# Mutating a minibinder against dethiobiotin synthetase

The target was dethiobiotin synthetase from Cyanobacteriota: MDYPTAYRFLTQQGQADPQDGEALLVRLSRGQPPIPGQITTVLLALKVVYEGLRGAPTLERDLANALYTLARDSRHWFEQGHRQGVDWPPLLGDDLRRISEAVGYIFADRWENIKAPL

The starting design was a 72-residue minibinder: MTQEEVKKALARMSGYGIRPAIEFAEMSLEEFLKVARILNEIFGMGLSDEDLKLIYEEAKRLKEEYEKEQAQ

Here is the predicted structure of the unmutated complex.
């Protein structure tokens, strides 16, 4: 995956178009688990964007909005589904926390290869 | 790593799909380690190369089980 592909993928995921029923945030908003491999694709795209932005003093507003939306809304829908009795996959909470961490790594210009302890 | 931790790591790295897990077993160890180090990093699993080798062995075991079931 190259930088332009990762950029477009992440901005599309952050749009969360309700007509795109397979988008991660759309699925989570409906109490549906991620598609197999979807979390891996998101994390890979986040890493590609991180590497492409190494040392850059700025990032595009569209990307910043998509990253913020992914981190905030994925947690929001996960918590809402949990309160409503959705039977989430056991590792989903940890995977979504990793997405939020990766967004933070992009903003801080520093990737950490070990998940933060809870 | 416990056996449960190995199975969880394999499931995570394979995107919770049986087909990607079998594809890991079809790689050479060297090819697997290149992919696995990337996945280890993006998921933040903090695994050593020795841990990744345990995951490779579990993928091979899973492939053998899958092939036995397909022969029925």
């Amino acid at each position: 995956m190259d930088y332009p592909t990762a950029y477009r993928f992440l901005t599309q995921q952050g749009q969360a178009d309700p007509q795109d029923g397979e988008a991660l945030l759309v699925r989570l908003s409906r109490g549906q688990p991620p598609i197999p491999g979807q979390i891996t694709t998101v994390l890979l795209a986040l890493k590609v964007v991180y590497e492409g932005l190494r040392g850059a003093p700025t990032l595009e507003r569209d990307l910043a909005n998509a990253l913020y939306t992914l981190a905030r809304d994925s947690r929001h829908w996960f918590e809402q589904g949990h309160r409503q009795g959705v039977d989430w996959p056991p590792l989903l909470g940890d995977d979504l926390r990793r997405i939020s961490e990766a967004v933070g790594y992009i903003f801080a210009d520093r990737w950490e290869n070990i998940k933060a302890p809870l | 790593m416990t056996q449960e931790e190995v199975k969880k790591a394999l499931a995570r790295m394979s995107g919770y799909g049986i087909r990607p897990a079998i594809e890991f077993a079809e790689m050479s160890l060297e090819e697997f380690l290149k992919v696995a180090r990337i996945l280890n990093e993006i998921f933040g699993m903090g695994l050593s190369d020795e841990d990744l080798k345990l995951i490779y062995e579990e993928a091979k075991r899973l492939k053998e089980e899958y092939e036995k079931e397909q022969a029925q």

All structures and binding effects here were computed, and none was measured.

The site combined a hydrophobic helical surface (target Leu43, Leu44 and Leu91) with polar Thr40, charged Lys47, Asp95 and Arg98, and a loop at Pro36 and Gly37. Initially, Arg12 in the binder's first helix paired with target Asp95. In its third helix, Glu41 paired with target Lys47, while Ile42 and Phe43 lay against target Leu43. Each step modified the best design so far, called the reference.

## Step 1: E23K

Within the binder, the E23K mutation increased predicted affinity, and it was kept. Neither Glu23 nor Lys23, in helix 2, made a lasting contact with the target, so direct contacts did not explain the gain.

The pose shifted, however. The binder's Met13 backbone gained a hydrogen bond to target Thr40, and its Val35 met target Leu44. Binder Tyr16 lost its packing against target Leu91 and its hydrogen bond to target Asp95.

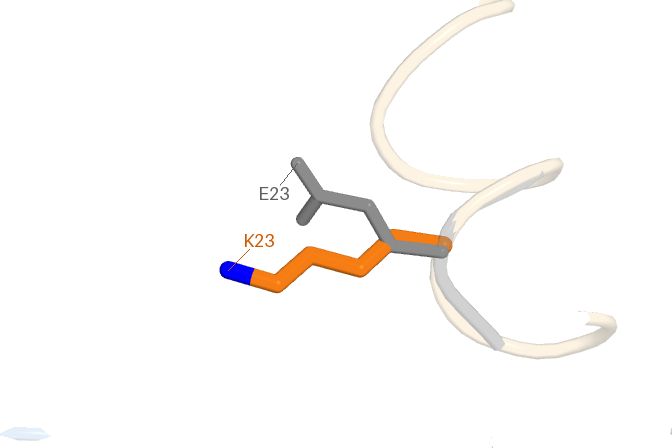
E23K, with the old binder laid onto the new pose, the old side chain gray and the new one orange; target residues, blue in close-ups, are too distant to appear. Each close-up shows one of several predicted models, with close polar atoms joined by dashes; only those that persist from model to model count as bonds in the text.

## Step 2: E41G

The E41G variant seemed, in the prediction, to bind far less strongly than the reference. Glu41 in helix 3 had formed a salt bridge with target Lys47. Glycine made a backbone hydrogen bond to target Arg98, which apparently could not replace the charge pair.

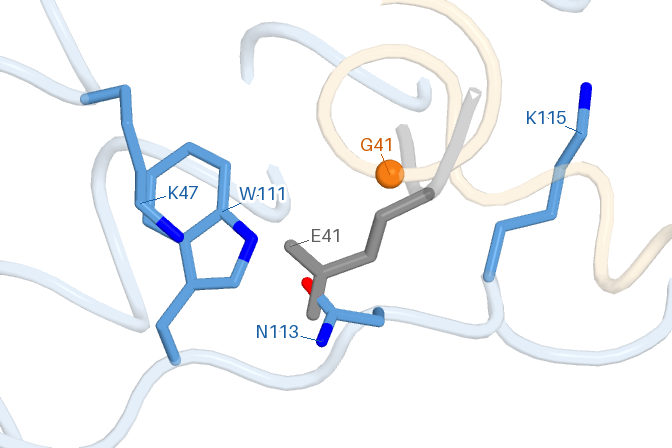
E41G beside target Lys47, Trp111, Asn113 and Lys115.

## Step 3: R12K and S14N

With R12K and S14N made in helix 1, binding was expected to be much poorer. Arg12 had rested against target Leu91 and paired with Asp95, while Ser14 had only grazed target Gly37 and Thr40. The variant could not be placed reliably. Lysine keeps the charge but lacks arginine's broad hydrogen-bonding group, which may have mattered, although either mutation could have been responsible.

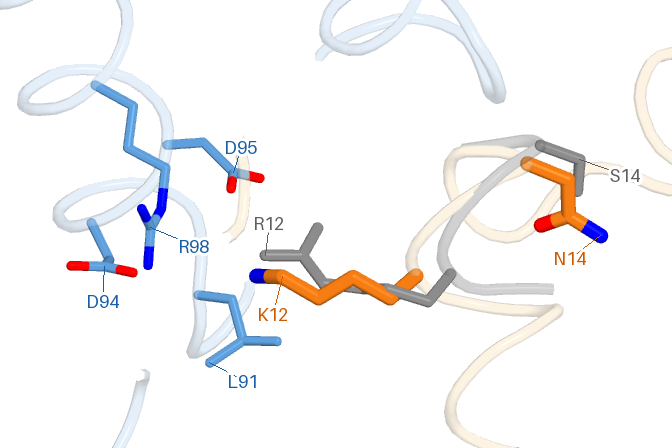
R12K and S14N with target Leu91, Asp94, Asp95 and Arg98.

## Step 4: Y16Q and I42E

The binder was modified through Y16Q and I42E, and its computed affinity fell sharply. Loop residue Tyr16 had been at the margin of the interface, whereas Ile42 in helix 3 had packed against target Leu43 and Trp111, its backbone hydrogen-bonded to target Arg98. No dependable pose emerged. Burying a carboxylate among hydrophobic groups was a plausible cost, but the two mutations were not separated.

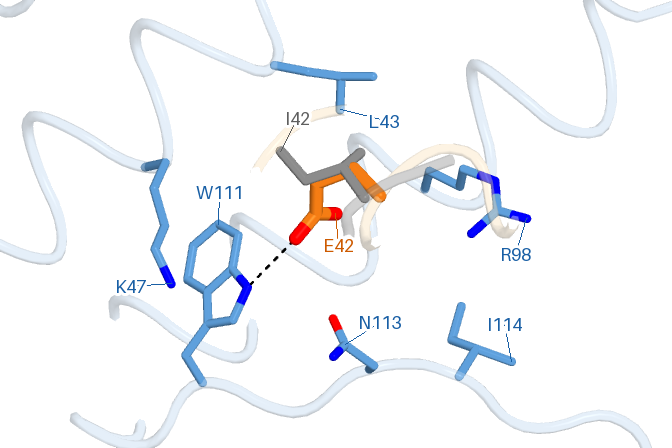
I42E among target residues including Leu43, Arg98 and Trp111.

## Step 5: M13N

The M13N mutation in helix 1 greatly decreased predicted affinity. The Met13 backbone had hydrogen-bonded to target Thr40, which Asn13 only brushed. That small change hardly explained so large a loss. Asparagine is polar and a poor helix former, so it may have unsettled this part of the binder.

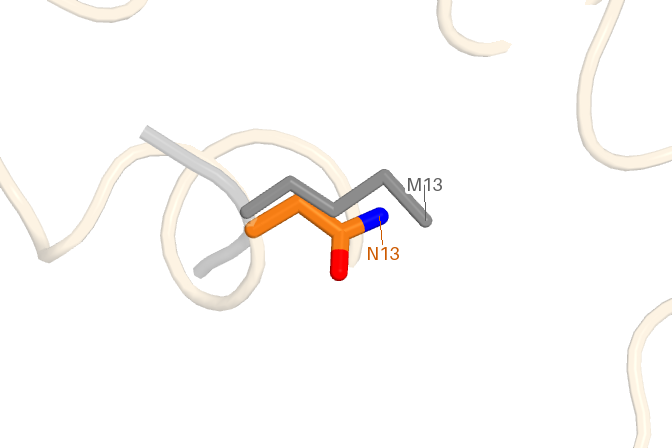
M13N, with no target residue near enough to draw.

## Step 6: E41Y

The E41Y variant appeared to bind far more weakly than the reference when modelled, and its position on the target became uncertain. Tyrosine offered bulk but no negative charge for target Lys47. Taken with the glycine result, this suggested that binder position 41 depended on its salt bridge.

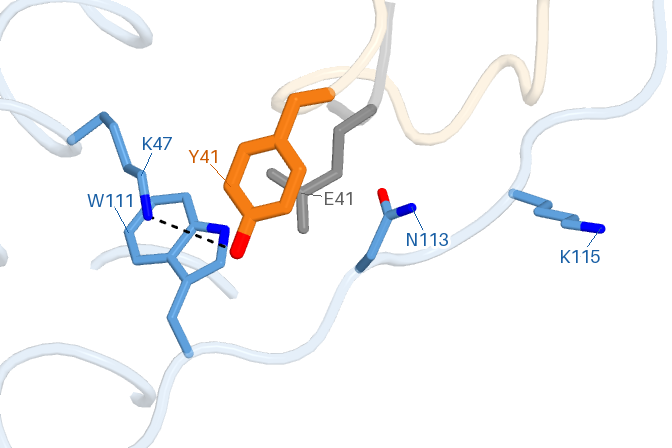
E41Y with target Lys47, Trp111, Asn113 and Lys115.

## Step 7: G15I

Once G15I was made, binding was predicted to be much poorer. The backbone of binder Gly15, in the loop after helix 1, had hydrogen-bonded to target Thr40 and to the backbone of target Gly37. Isoleucine left no convincing bound arrangement. Its branched side chain probably obstructed a close approach or disfavored a turn that glycine allowed.

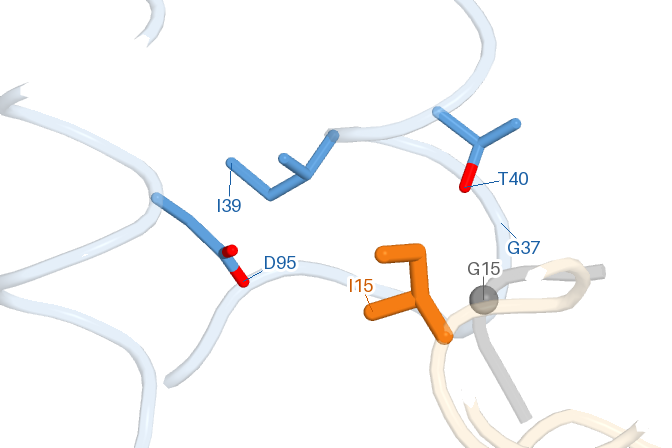
G15I near target Gly37, Ile39, Thr40 and Asp95.

## Step 8: M13L and Y16G

M13L and Y16G went in together, and predicted affinity rose, so both joined the reference. Leu13 only skimmed target Thr40, without the backbone hydrogen bond of Met13. Tyr16 had lightly touched target Pro36 and Leu91, and Gly16 lightly touched target Pro36 and Gly37. Binder Pro20 gained packing against target Gly37.

Removing the ring may have let the loop settle, though neither mutation could be credited alone. Since leucine gave up the same hydrogen bond as asparagine had, that bond was unlikely to explain step 5 by itself.

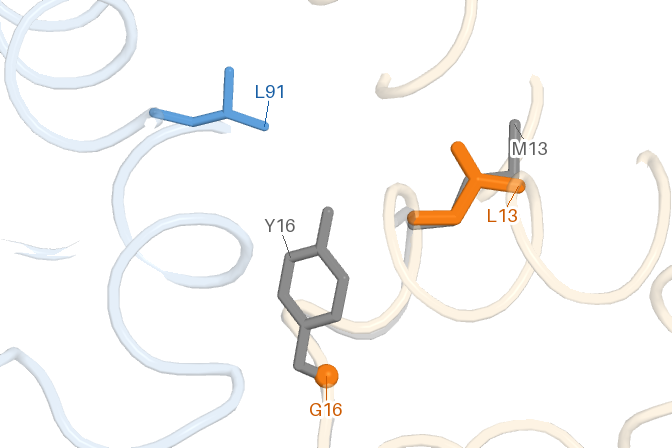
Y16G and M13L with target Leu91.

## Step 9: L13R

Within the binder, L13R decreased modelled affinity by a wide margin. Leu13 had scarcely reached target Thr40, and the arginine variant had no trustworthy pose, so contacts explained little. With methionine and leucine tolerated but asparagine and arginine costly, the position seemed to need a hydrophobic residue, perhaps to support the binder's own fold.

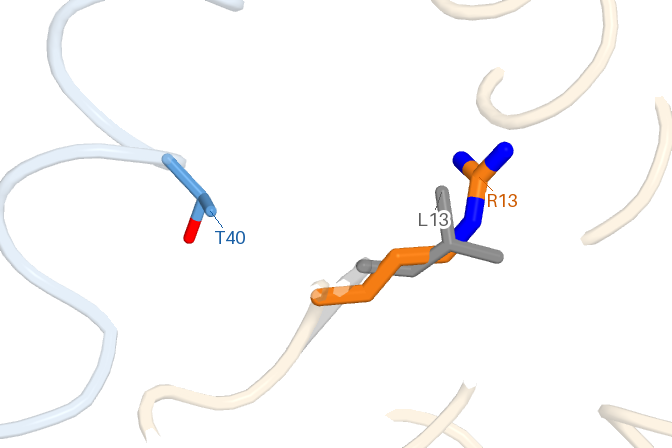
L13R laid onto the earlier design's pose, beside target Thr40.

## Step 10: R12N

It seemed from the calculation that the R12N variant bound far less strongly than the reference. No well-defined complex was found. Asparagine is short and neutral, so it presumably could not replace either the packing on target Leu91 or the salt bridge to target Asp95. This single mutation showed that binder Arg12 mattered, despite the like charge of target Arg98 nearby.

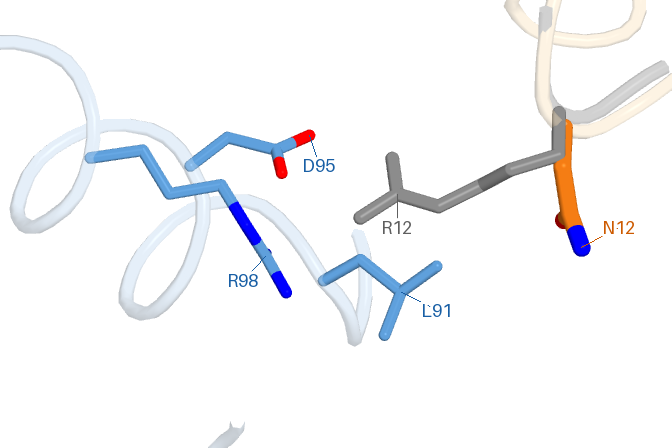
R12N laid onto the earlier design's pose, with target Leu91, Asp95 and Arg98.

## Step 11: R12L and L39A

With R12L and L39A, expected binding was much poorer. The binder again lacked a reliable placement. Leucine at position 12 could not pair with target Asp95, and alanine removed most of a helix 3 side chain that had leaned on target Thr40. Losing Arg12 might have been enough, so the cost of L39A remained unknown.

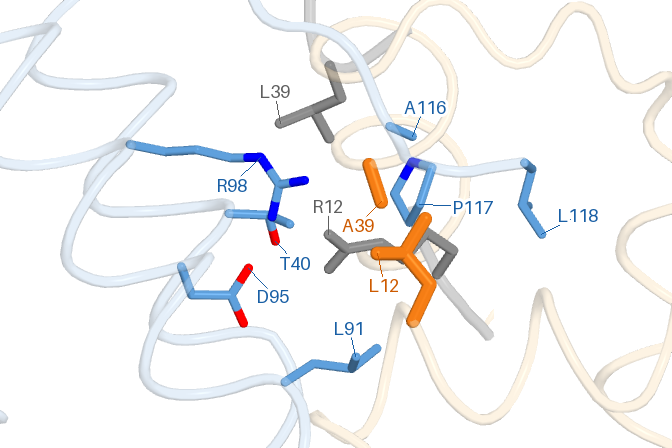
R12L and L39A with target residues including Thr40, Leu91, Asp95 and Arg98.

## Step 12: F43N

The binder was altered through F43N, and its predicted affinity dropped steeply. Phe43, at the end of helix 3, had nestled against target Thr40, Leu43 and Arg98, but the variant yielded no credible pose. A small polar amide probably could not fill the space that the aromatic ring had occupied.

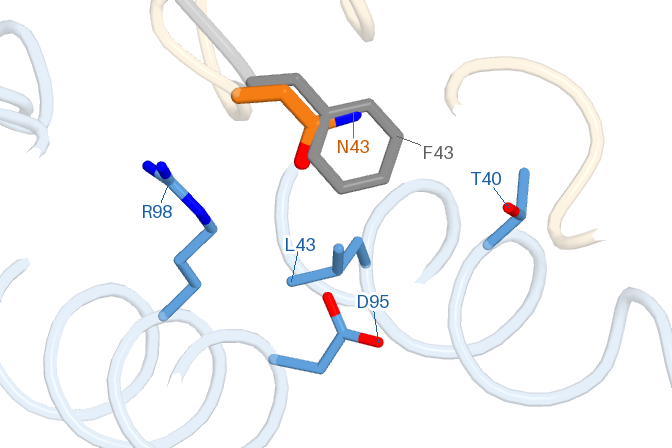
F43N with target Thr40, Leu43, Asp95 and Arg98.

## Step 13: I22V and V35D

Together, I22V and V35D increased computed affinity, and both were carried forward. Position 22 in helix 2 had no persistent target contact before or after. In helix 3, Asp35 retained valine's packing against target Leu44 and added a hydrogen bond to the backbone of target Met1. A carboxylate is a good acceptor for backbone NH groups, making this a plausible source of the gain, although I22V could have contributed.

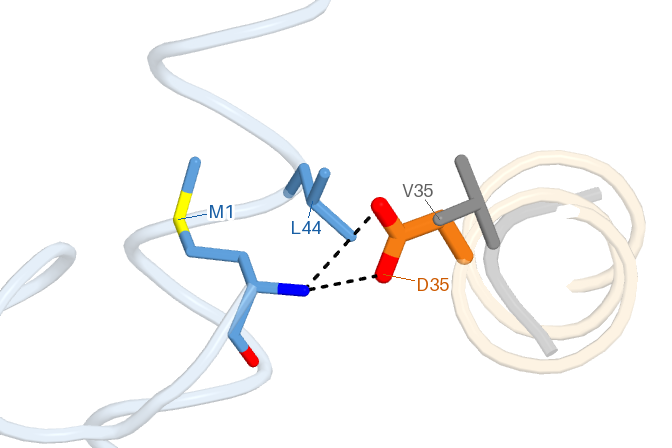
V35D beside target Met1 and Leu44.

## Step 14: D35W and I38V

The variant with D35W and I38V was predicted to bind less strongly than the reference. Trp35 spread across target Met1, Leu44 and Val48 but lost the hydrogen bond to Met1. Val38, also in helix 3, kept isoleucine's contacts with target Leu44 and Lys47. Elsewhere, the binder's Ser14 backbone lost a hydrogen bond to target Thr40. Wider packing apparently did not repay the lost bonds, though the smaller Val38 may have shared the blame.

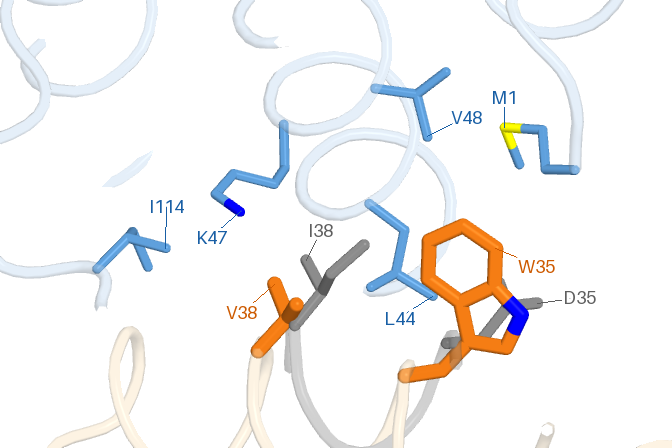
D35W and I38V with target Met1, Leu44, Lys47, Val48 and Ile114.

## Step 15: D35P

When D35P was made, modelled binding was poorer. Pro35 still lay against target Leu44, but the hydrogen bond to target Met1 disappeared, as did the one between binder Ser14 and target Thr40. Valine, tryptophan and proline had all reached target Leu44, so aspartate's polar contact looked like the distinguishing feature.

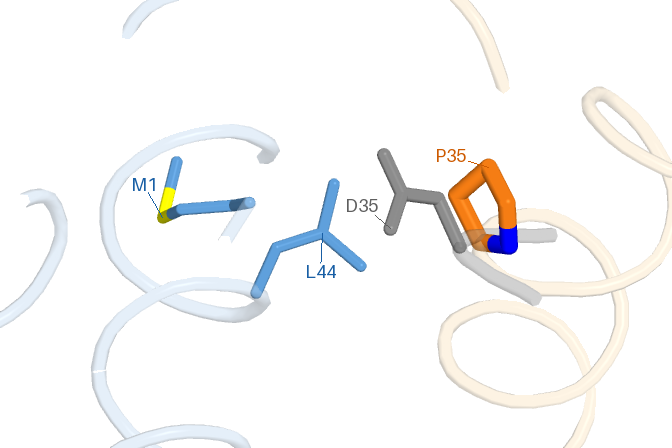
D35P beside target Met1 and Leu44.

## Step 16: D35P and E41Q

The binder was modified through D35P and E41Q, and its predicted affinity fell far below that of the reference. The pose shifted, with Pro35 still against target Leu44. Gln41 lost the salt bridge to target Lys47 and only grazed target Asn113 and Ile114. Since D35P alone had cost less, the extra loss pointed to E41Q. Glutamine is close to glutamate in size, which again implicated the charge.

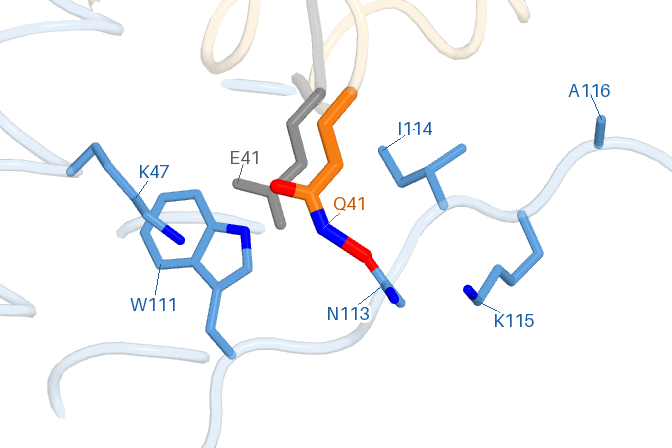
E41Q with target residues including Lys47, Asn113 and Ile114.

## The final design and what the target wanted

The best design came from step 13 and carried M13L, Y16G, I22V, E23K and V35D: MTQEEVKKALARLSGGGIRPAVKFAEMSLEEFLKDARILNEIFGMGLSDEDLKLIYEEAKRLKEEYEKEQAQ

It was predicted to bind far better than the start, with a confidently modelled interface.

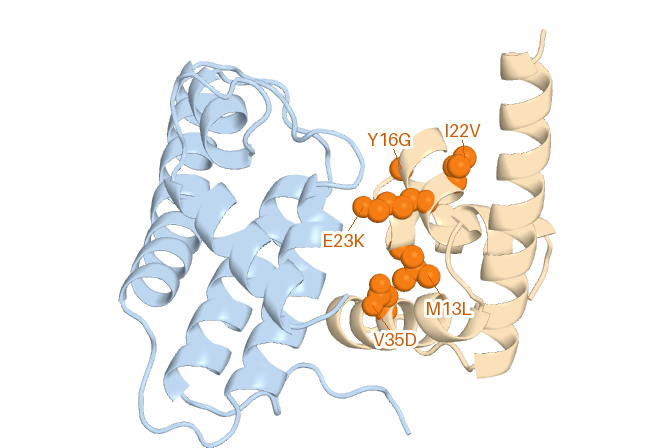
The final complex, with the target pale blue, the binder pale orange and side chains that differ from the start as orange spheres.

The predictions favored a hydrophobic face on helix 3 flanked by two salt bridges: binder Arg12 to target Asp95, and binder Glu41 to target Lys47. That face consisted of aromatic Phe43 and aliphatic Ile38, Leu39 and Ile42, covering target Thr40, Leu43 and Leu44, although only Phe43 was tested alone. Around it, the favored binder residues were aspartate at 35 for the target's Met1 backbone, glycine at 15 beside target Gly37, and a hydrophobic side chain at 13.

The changes to avoid, by these predictions, were neutralizing binder position 41, replacing Arg12, adding bulk at 15, putting polar residues at 13, 43 or probably 42, and trading the Asp35 hydrogen bond for packing alone.